The target is the helix-turn-helix domain of a LysR-type protein from Actinomycetes, a family of DNA-binding transcriptional regulators. The site spans one helix, the loop leading into it and a patch near the N-terminus. The binder is an antibody Fv, with its VH and VL chains each numbered sequentially.

Target sequence: MSLTALRVFRAVAEQGTFTTAAASLGYTQSAVSRQIAAIERVAGAELLERRRDGVRLTAAGRVVMRCAAVVLDEIDATARELSGLPGEAGTVRLG

Starting design: VH: EVQLQQSGAELVRPGALVKLSCKASGFTFTSLDMHWVKQRPEQGLEWIGWINPGNGNTIYDPRFRGKASITADTSSNTAYLQLSSLTSEDAAVYYCATDDEDGTAPFLYWGQGTTLTVSA VL: DIQMTQSPSSLFASLGGKVTITCKASQDIDNNVAWFQHKPGKGPRLLIHYADELQPGIPSRFSGSGSGRDYSFSISNLEPEDIATYYCLQDLKGATFGGGTKLEIK

Predicted starting complex, target first:
């Protein structure tokens, strides 16, 4: 389960459509679709349900969303901590 | 079946402007990105940019900003590539392309290509 | 902007042999790489997407692999119809083709 897939999943759930999530991330719509397919394959379940007014989380989607929030927050906190280290300069790669 | 039908070959003079077209059928035009690609034998394939026909948003490769303008007309299911201030370096075959219907396989469908010749 | 550096620019190989082409992205593209075959007079043909997902109808002697920034594409049991130019493509952010690899077979 990649960090990119988790970030895409959160963006789709928050933004409500694949198109708006793609725009917010600077990704292609196809990249968003592939990342959602990848995380659903790892989860063994559909995480999003398509509707007329956008997408909704499934029950499995709500479980993964809790995990994604914790994982992504910890990764972002780690990156901030690393960039603040004295005497070190560099790019922190997340992903 | 997805089909991308491109406009015919163009012969234009340096400094002119040309507008190429790509008519789509067999899918929902507003649901998938439409790409434009330039092909010169010695330079290979170069992505120009894409448009989301549903909202009109575009992204361009920096090398084509100021050269290319991509638009779409949802009433005719047609994407357009406009090239301005033409030079010999713009002479190429231009393709339109789009993804598969579920959005996972990129650049799955291609138009037949439009040859652009630039001569005095 | 994401750059794709494809190597080599040309290749000579023997029928029945194996060749490998590489692409390196300027940043992580998380398997958002596709491989295309391009023959003169035809539009490009998608062979592989998402680094290693073989398109339907493409022979299994074509394969892809890689992760992060580094990706590879291989053809085994080379056949005469494999003479073509091959391209990688990233499509995570916009799209970028590699410079291409012209394959010739003796």
């Amino acid at each position: 389960m990649s960090l990119t897939a988790l970030r895409v999943f959160r963006a789709v759930a928050e933004q409500g459509t694949f198109t708006t999530a793609a725009a917010s991330l600077g990704y292609t719509q196809s990249a968003v679709s592939r990342q959602i397919a990848a995380i659903e394959r790892v989860a063994g379940a559909e995480l999003l349900e398509r509707r007329r007014d956008g997408v909704r989380l499934t029950a499995a989607g709500r479980v993964v969303m809790r995990c994604a929030a914790v994982v992504l927050d910890e990764i972002d906190a780690t990156a901030r901590e690393l960039s603040g280290l004295p005497g070190e300069a560099g790019t922190v790669r997340l992903g | 079946e997805v089909q991308l039908q491109q406009s015919g070959a163009e012969l234009v003079r340096p400094g002119a402007l040309v507008k190429l077209s790509c008519k789509a059928s067999g899918f929902t035009f507003t649901s998938l990105d439409m790409h434009w690609v330039k092909q010169r034998p010695e330079q290979g394939l170069e992505w120009i940019g894409w448009i989301n026909p549903g909202n009109g948003n575009t992204i361009y490769d920096p090398r084509f900003r100021g050269k290319a303008s991509i638009t779409a007309d949802t009433s005719s299911n047609t994407a357009y590539l406009q090239l301005s201030s033409l030079t010999s370096e713009d002479a190429a075959v231009y393709y339109c392309a789009t993804d598969d219907e579920d959005g996972t396989a990129p650049f799955l469908y291609w138009g037949q290509g439009t040859t652009l010749t630039v001569s005095a | 902007d994401i750059q794709m550096t494809q190597s080599p620019s040309s290749l000579f190989a023997s029928l029945g042999g194996k060749v490998t082409i590489t692409c390196k992205a300027s940043q992580d593209i998380d398997n958002n790489v596709a491989w295309f075959q391009h023959k003169p007079g035809k539009g490009p043909r998608l062979l592989i997407h998402y680094a290693d997902e073989l398109q339907p109808g493409i022979p299994s002697r074509f394969s892809g692999s890689g992760s992060g920034r580094d990706y590879s594409f291989s053809i085994s049991n080379l056949e005469p119809e494999d003479i073509a130019t091959y391209y990688c493509l990233q499509d995570l952010k916009g799209a970028t083709f590699g410079g291409g690899t012209k394959l010739e077979i003796k």

At the start, the third VH loop meets target S30 and R34, while the VL loops reach target residues including T4, Y27, T28, R34, Q35 and A38. All structures and binding outcomes here come from a computer model's assessment of predicted interfaces, and none is measured. Each mutant is built on the baseline, the best design so far, and compared with it.

## Mutant 1: VH T104L, VL G94S

If the binder undergoes VH T104L and VL G94S, its complex with the target is predicted to form more readily. Like threonine, VH L104 packs against target R34 and makes a backbone hydrogen bond to it, but the longer side chain also reaches target S33. VL S94 only grazes target G26 and T28. The added packing may help, though the two changes cannot be separated. Both enter the baseline.

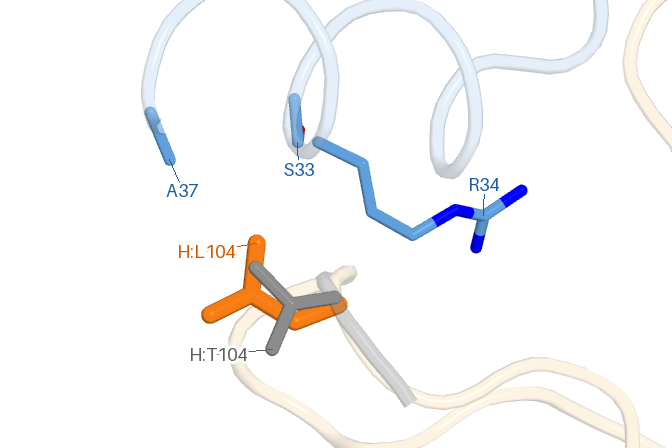
VH T104L beside target S33, R34 and A37, with the old side chain gray, the new one orange and target residues blue. Throughout, dashed lines are the polar contacts of just the one model drawn; the text counts only contacts that most of the models share.

## Mutant 2: VL L92W, S94Y

Once VL L92W and S94Y are made, the predicted interaction is severely undermined. In the baseline, VL L92 packs against target Y27, and its backbone pairs with that of target T28. The mutant cannot be placed reliably, so its contacts are unknown. Two large rings may crowd this loop, and neither is kept.

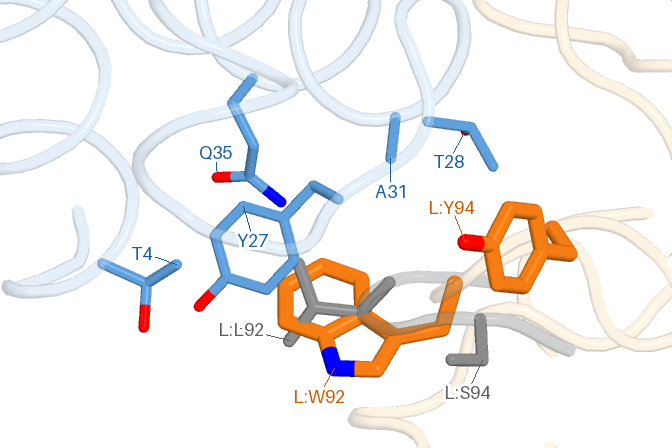
VL L92W and S94Y near target Y27, T28 and A31.

## Mutant 3: VH D102E, VL L92Q, K93T

Together, VH D102E, VL L92Q and VL K93T have essentially no effect on predicted binding. VH residue 102 still only brushes target S33. VL Q92 and T93 both keep their packing against target Y27, although the backbone bond from VL 92 to target T28 disappears. Polar side chains thus seem able to cover this tyrosine. The baseline stays.

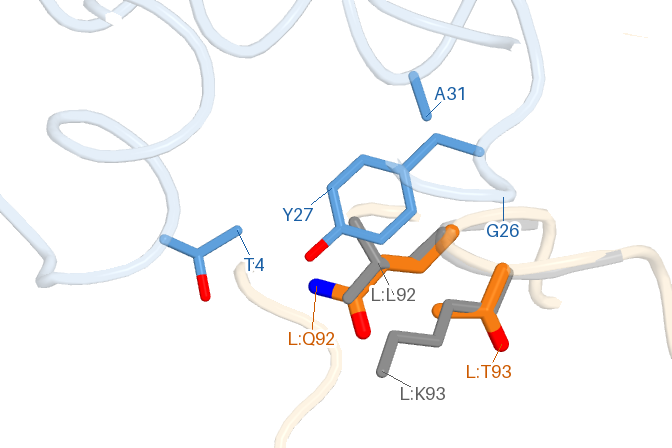
VL L92Q and K93T near target G26 and Y27.

## Mutant 4: VL D91R

Predicted binding after VL D91R is much weaker. The aspartate forms a salt bridge with target R34 and a backbone hydrogen bond to target T28, whereas the mutant has no dependable binding geometry. Arginine probably turns an attraction into a repulsion between positive charges. VL D91 is retained.

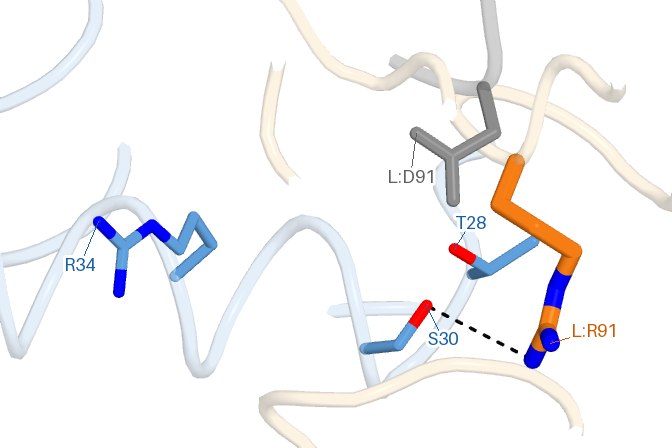
VL D91R near target T28, S30 and R34.

## Mutant 5: VH G103A

With VH G103A, the complex is expected to form about as readily. Alanine preserves the backbone hydrogen bond that glycine makes to target S30. The loop apparently accepts a side chain here, but a methyl group adds no contact, and the baseline keeps glycine.

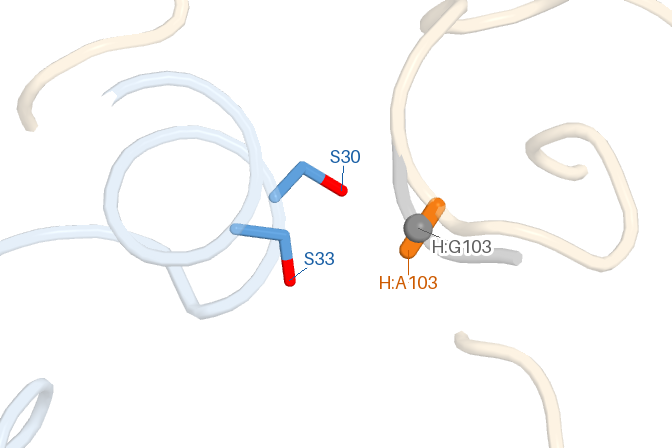
VH G103A beside target S30 and S33.

## Mutant 6: VH L104F, VL Y50E

Once VH L104F and VL Y50E are made, the modelled interaction is badly undermined. Both original residues pack against target R34, with VH L104 also touching target S33 and VL Y50 touching target A38. The mutant's position on the target is uncertain. Adding a ring at one position, removing one at the other, or both could be responsible. The pair is dropped.

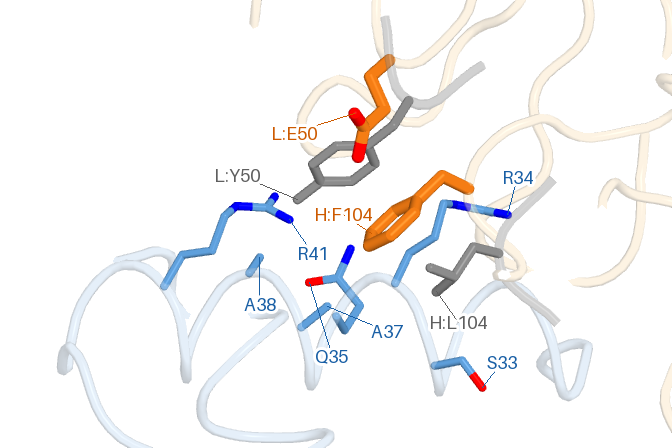
VH L104F and VL Y50E near target S33, R34, A37 and A38.

## Mutant 7: VH G103P, VL L92Y

Combining VH G103P with VL L92Y greatly weakens predicted binding. No trustworthy arrangement emerges to show what becomes of their contacts with target S30, Y27 and T28. Proline restricts the backbone and lacks an amide hydrogen, while tyrosine again puts a ring at VL 92. Either could disturb the fit, and the baseline stands.

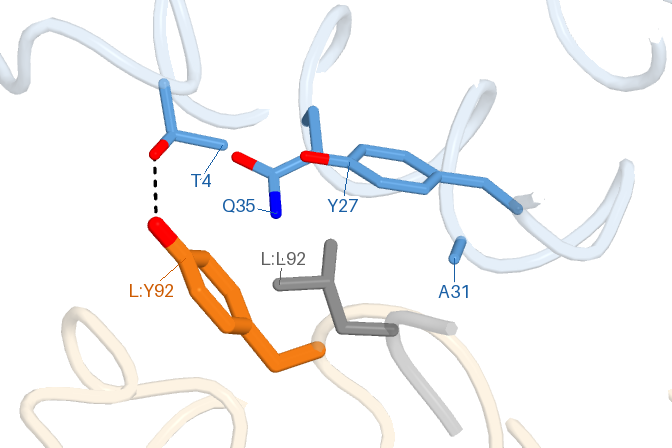
VL L92Y near target T4, Y27, A31 and Q35.

## Mutant 8: VH L104E

Computed binding after VH L104E is about the same. Glutamate loses the packing against target S33 but keeps both the packing and the backbone hydrogen bond at target R34, without forming a salt bridge. Neither a hydrophobic side chain nor the target S33 contact therefore seems essential here. Leucine remains.

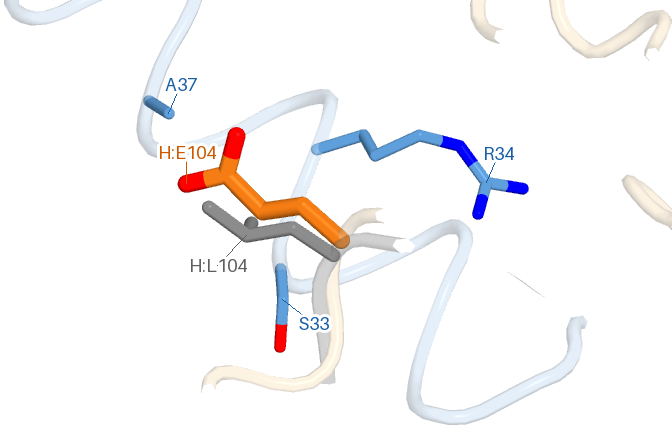
VH L104E beside target S33, R34 and A37.

## Mutant 9: VL D30E

If the binder undergoes VL D30E, the complex is predicted to form more readily. In the baseline, the aspartate packs against target T4 and makes a backbone hydrogen bond to target Q35. Glutamate keeps both and adds a hydrogen bond to target T4, while VL N32 gains packing against target A31. Since the charge is unchanged, the extra reach of one methylene group is the likely benefit. VL E30 joins the baseline.

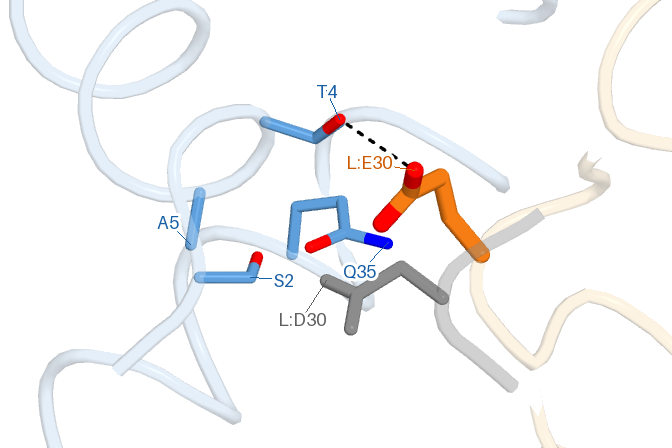
VL D30E near target S2, T4 and Q35.

## Mutant 10: VH D99T, L104T

Once VH D99T and L104T are made, the predicted interaction is undermined. VH D99 hydrogen-bonds to target S30, but threonine scarcely reaches it. VH T104 retains leucine's contacts with target S33 and R34. The lost hydrogen bond is the more visible explanation, though neither change is tested alone. Both are discarded.

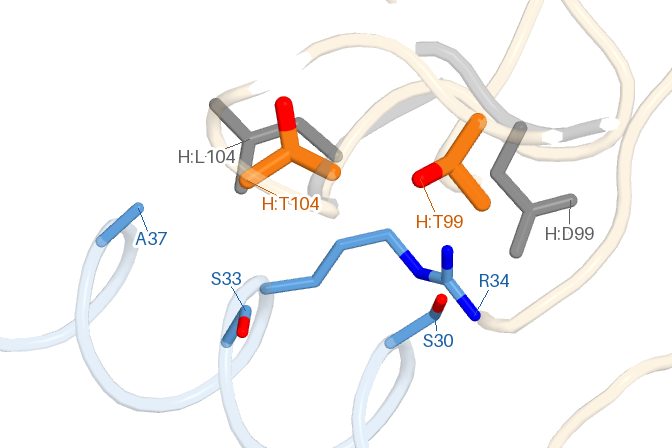
VH D99T and L104T near target S30, S33 and R34.

## Mutant 11: VH L104T, VL E30D

Reverting two positions with VH L104T and VL E30D sharply weakens predicted binding. This time VH T104 loses the target S33 packing and the backbone bond to target R34. VL D30 still packs against target T4, but hydrogen-bonds to target S2 in place of T4 and Q35, and VL N32 no longer packs on target A31. Shortening both side chains appears to loosen both parts of the interface. The baseline is unchanged.

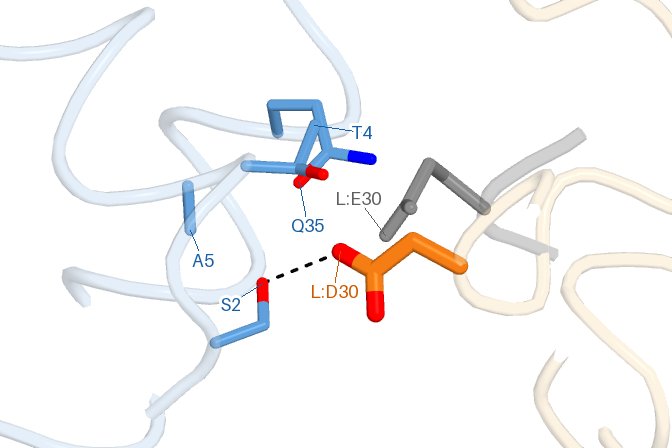
VL E30D near target S2, T4 and Q35.

## Mutant 12: VH L104F

Modelled binding after VH L104F alone is far weaker. Phenylalanine keeps all of leucine's contacts and adds packing against target A37, so the contacts do not explain the loss. Because leucine and glutamate both fit, the bulky, rigid ring may be at fault. This change could also account for mutant 6, and leucine stays.

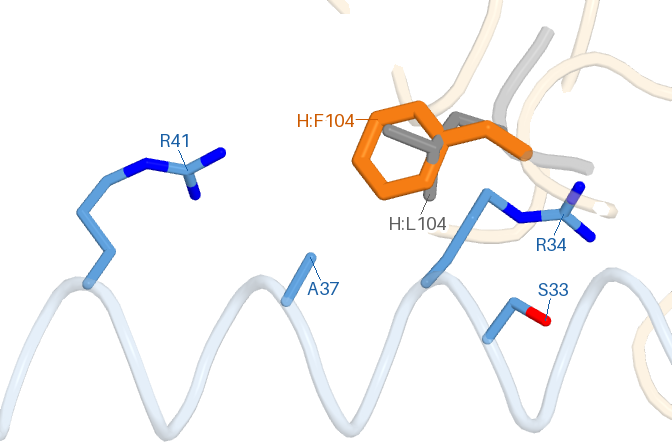
VH L104F near target S33, R34, A37 and R41.

## Mutant 13: VL N32M

With VL N32M, the complex is expected to form much less readily. Asparagine packs against target A31 and hydrogen-bonds to target R34, whereas methionine only packs, against target R34 and Q35.

The wider interface shifts too. VH D33, W50 and N52 gain contacts with target S30, T28 and Q29, respectively. Meanwhile, VH G103 and VL E30 lose their backbone bonds, and VL Y50 leaves target R34. A compact polar residue seems to hold the loops in register, and VL N32 is kept.

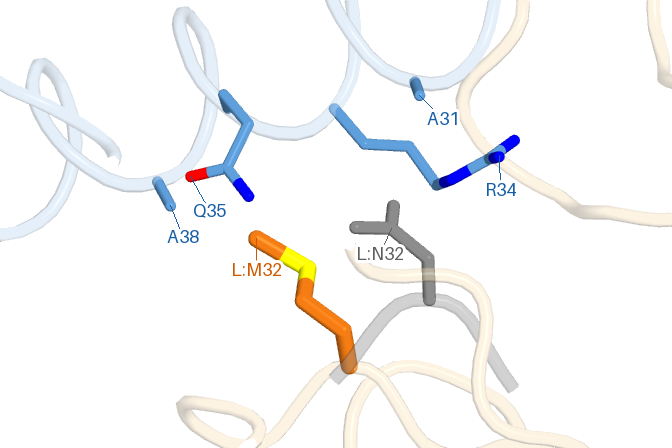
VL N32M near target A31, R34 and Q35.

## Mutant 14: VH G103K, VL E30Q, Y50F

Once VH G103K, VL E30Q and VL Y50F are made, the predicted interaction is strengthened. VH K103 keeps the backbone bond to target S30 and adds packing against target Q29 and S30. VL Q30 gives up the hydrogen bond to target T4 but gains packing and a hydrogen bond at target Y27, keeping its other contacts. VL F50 packs against target R34 and A38 as tyrosine does, suggesting that the hydroxyl is dispensable. VH P106 also comes to rest on target R34.

Broader coverage plausibly explains the gain, but no single change can be credited. All three enter the baseline.

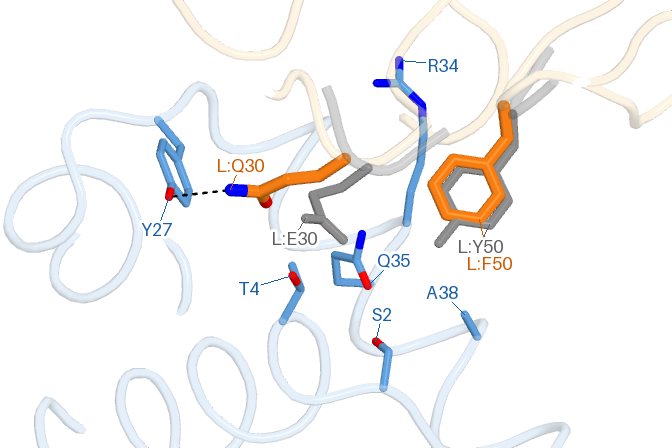
VL E30Q and Y50F near target T4, Y27, R34, Q35 and A38.

## Mutant 15: VL S94P

VL S94P weakens predicted binding. Serine and proline both make only glancing contact with target T28, so the contacts offer no explanation. Proline may constrain the loop that also carries VL D91 and L92. Serine is retained.

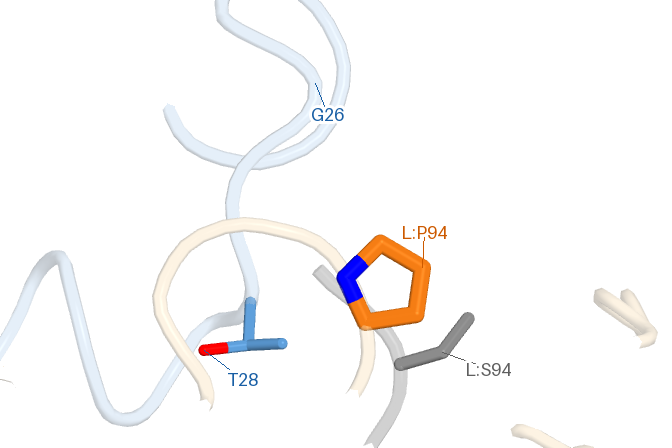
VL S94P beside target G26 and T28.

## Mutant 16: VH K103N, VL D91R, S94V

Computed binding after VH K103N, VL D91R and VL S94V is much weaker. VH N103 retains only the packing against target S30, and VL V94 remains peripheral. VL R91 keeps the backbone bond to target T28 but loses the salt bridge with target R34, which pairs with VL E53 instead. VH D99 loses its bond to target S30, while VH L104's backbone bond and VH P106's packing at target R34 also vanish. Given mutant 4, the charge reversal is the leading suspect. None of the changes is kept.

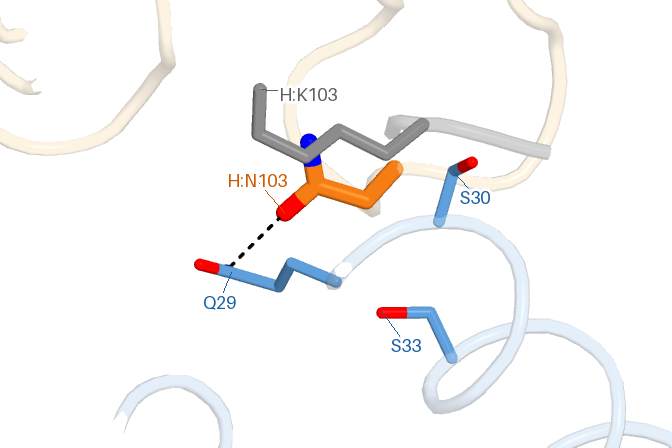
VH K103N beside target Q29, S30 and S33.

## Mutant 17: VL F50V

If the binder undergoes VL F50V, the complex is predicted to form less readily. Phenylalanine spans target R34 and A38, but valine reaches only R34. VL Q30 also loses its packing against target Y27 and its backbone bond to target Q35. An aromatic ring probably covers this stretch of helix in a way that a short branched side chain cannot. VL F50 stays.

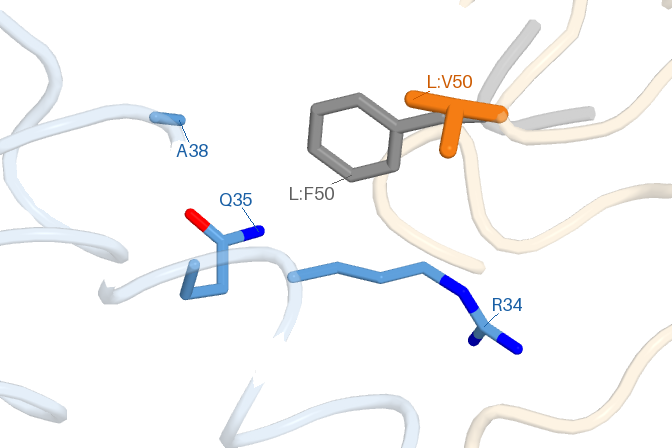
VL F50V near target R34, Q35 and A38.

## What the target wants

The best design is mutant 14, which differs from the start by VH G103K and T104L and by VL D30Q, Y50F and G94S. Its interface is modelled with confidence, and its predicted binding is far stronger than that of the starting design.

Final design: VH: EVQLQQSGAELVRPGALVKLSCKASGFTFTSLDMHWVKQRPEQGLEWIGWINPGNGNTIYDPRFRGKASITADTSSNTAYLQLSSLTSEDAAVYYCATDDEDKLAPFLYWGQGTTLTVSA VL: DIQMTQSPSSLFASLGGKVTITCKASQDIQNNVAWFQHKPGKGPRLLIHFADELQPGIPSRFSGSGSGRDYSFSISNLEPEDIATYYCLQDLKSATFGGGTKLEIK

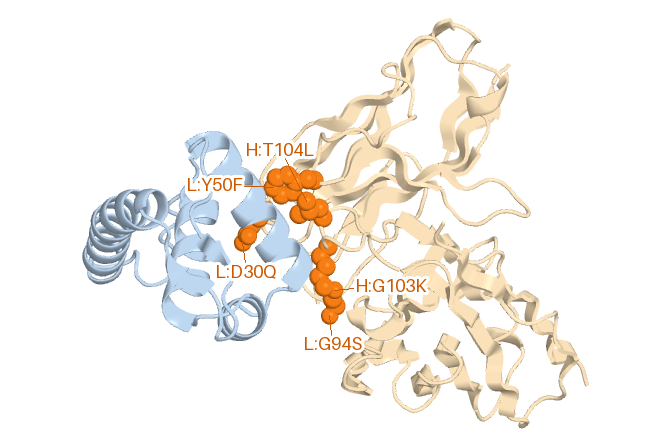
The final complex, with the target pale blue, the binder pale orange and side chains that differ from the start as orange spheres.

The predictions favor surrounding target R34 with an acidic residue at VL 91, a compact hydrogen-bonding residue at VL 32, an aromatic ring at VL 50, and leucine or glutamate at VH 104. At target S30, they favor a hydrogen bond from VH D99 and a backbone bond from VH 103, where lysine also covers target Q29. VL 30 does best with a longer polar side chain, glutamate or glutamine, and VL 92 and 93 should maintain packing against target Y27. VL E53 forms a salt bridge with target R41, though its contribution is untested.

The predictions disfavor arginine at VL 91, methionine at VL 32, valine at VL 50, phenylalanine at VH 104 and proline at VL 94. Aromatic residues at VL 92 and proline at VH 103 also look risky, although they are tried only in combination with other changes.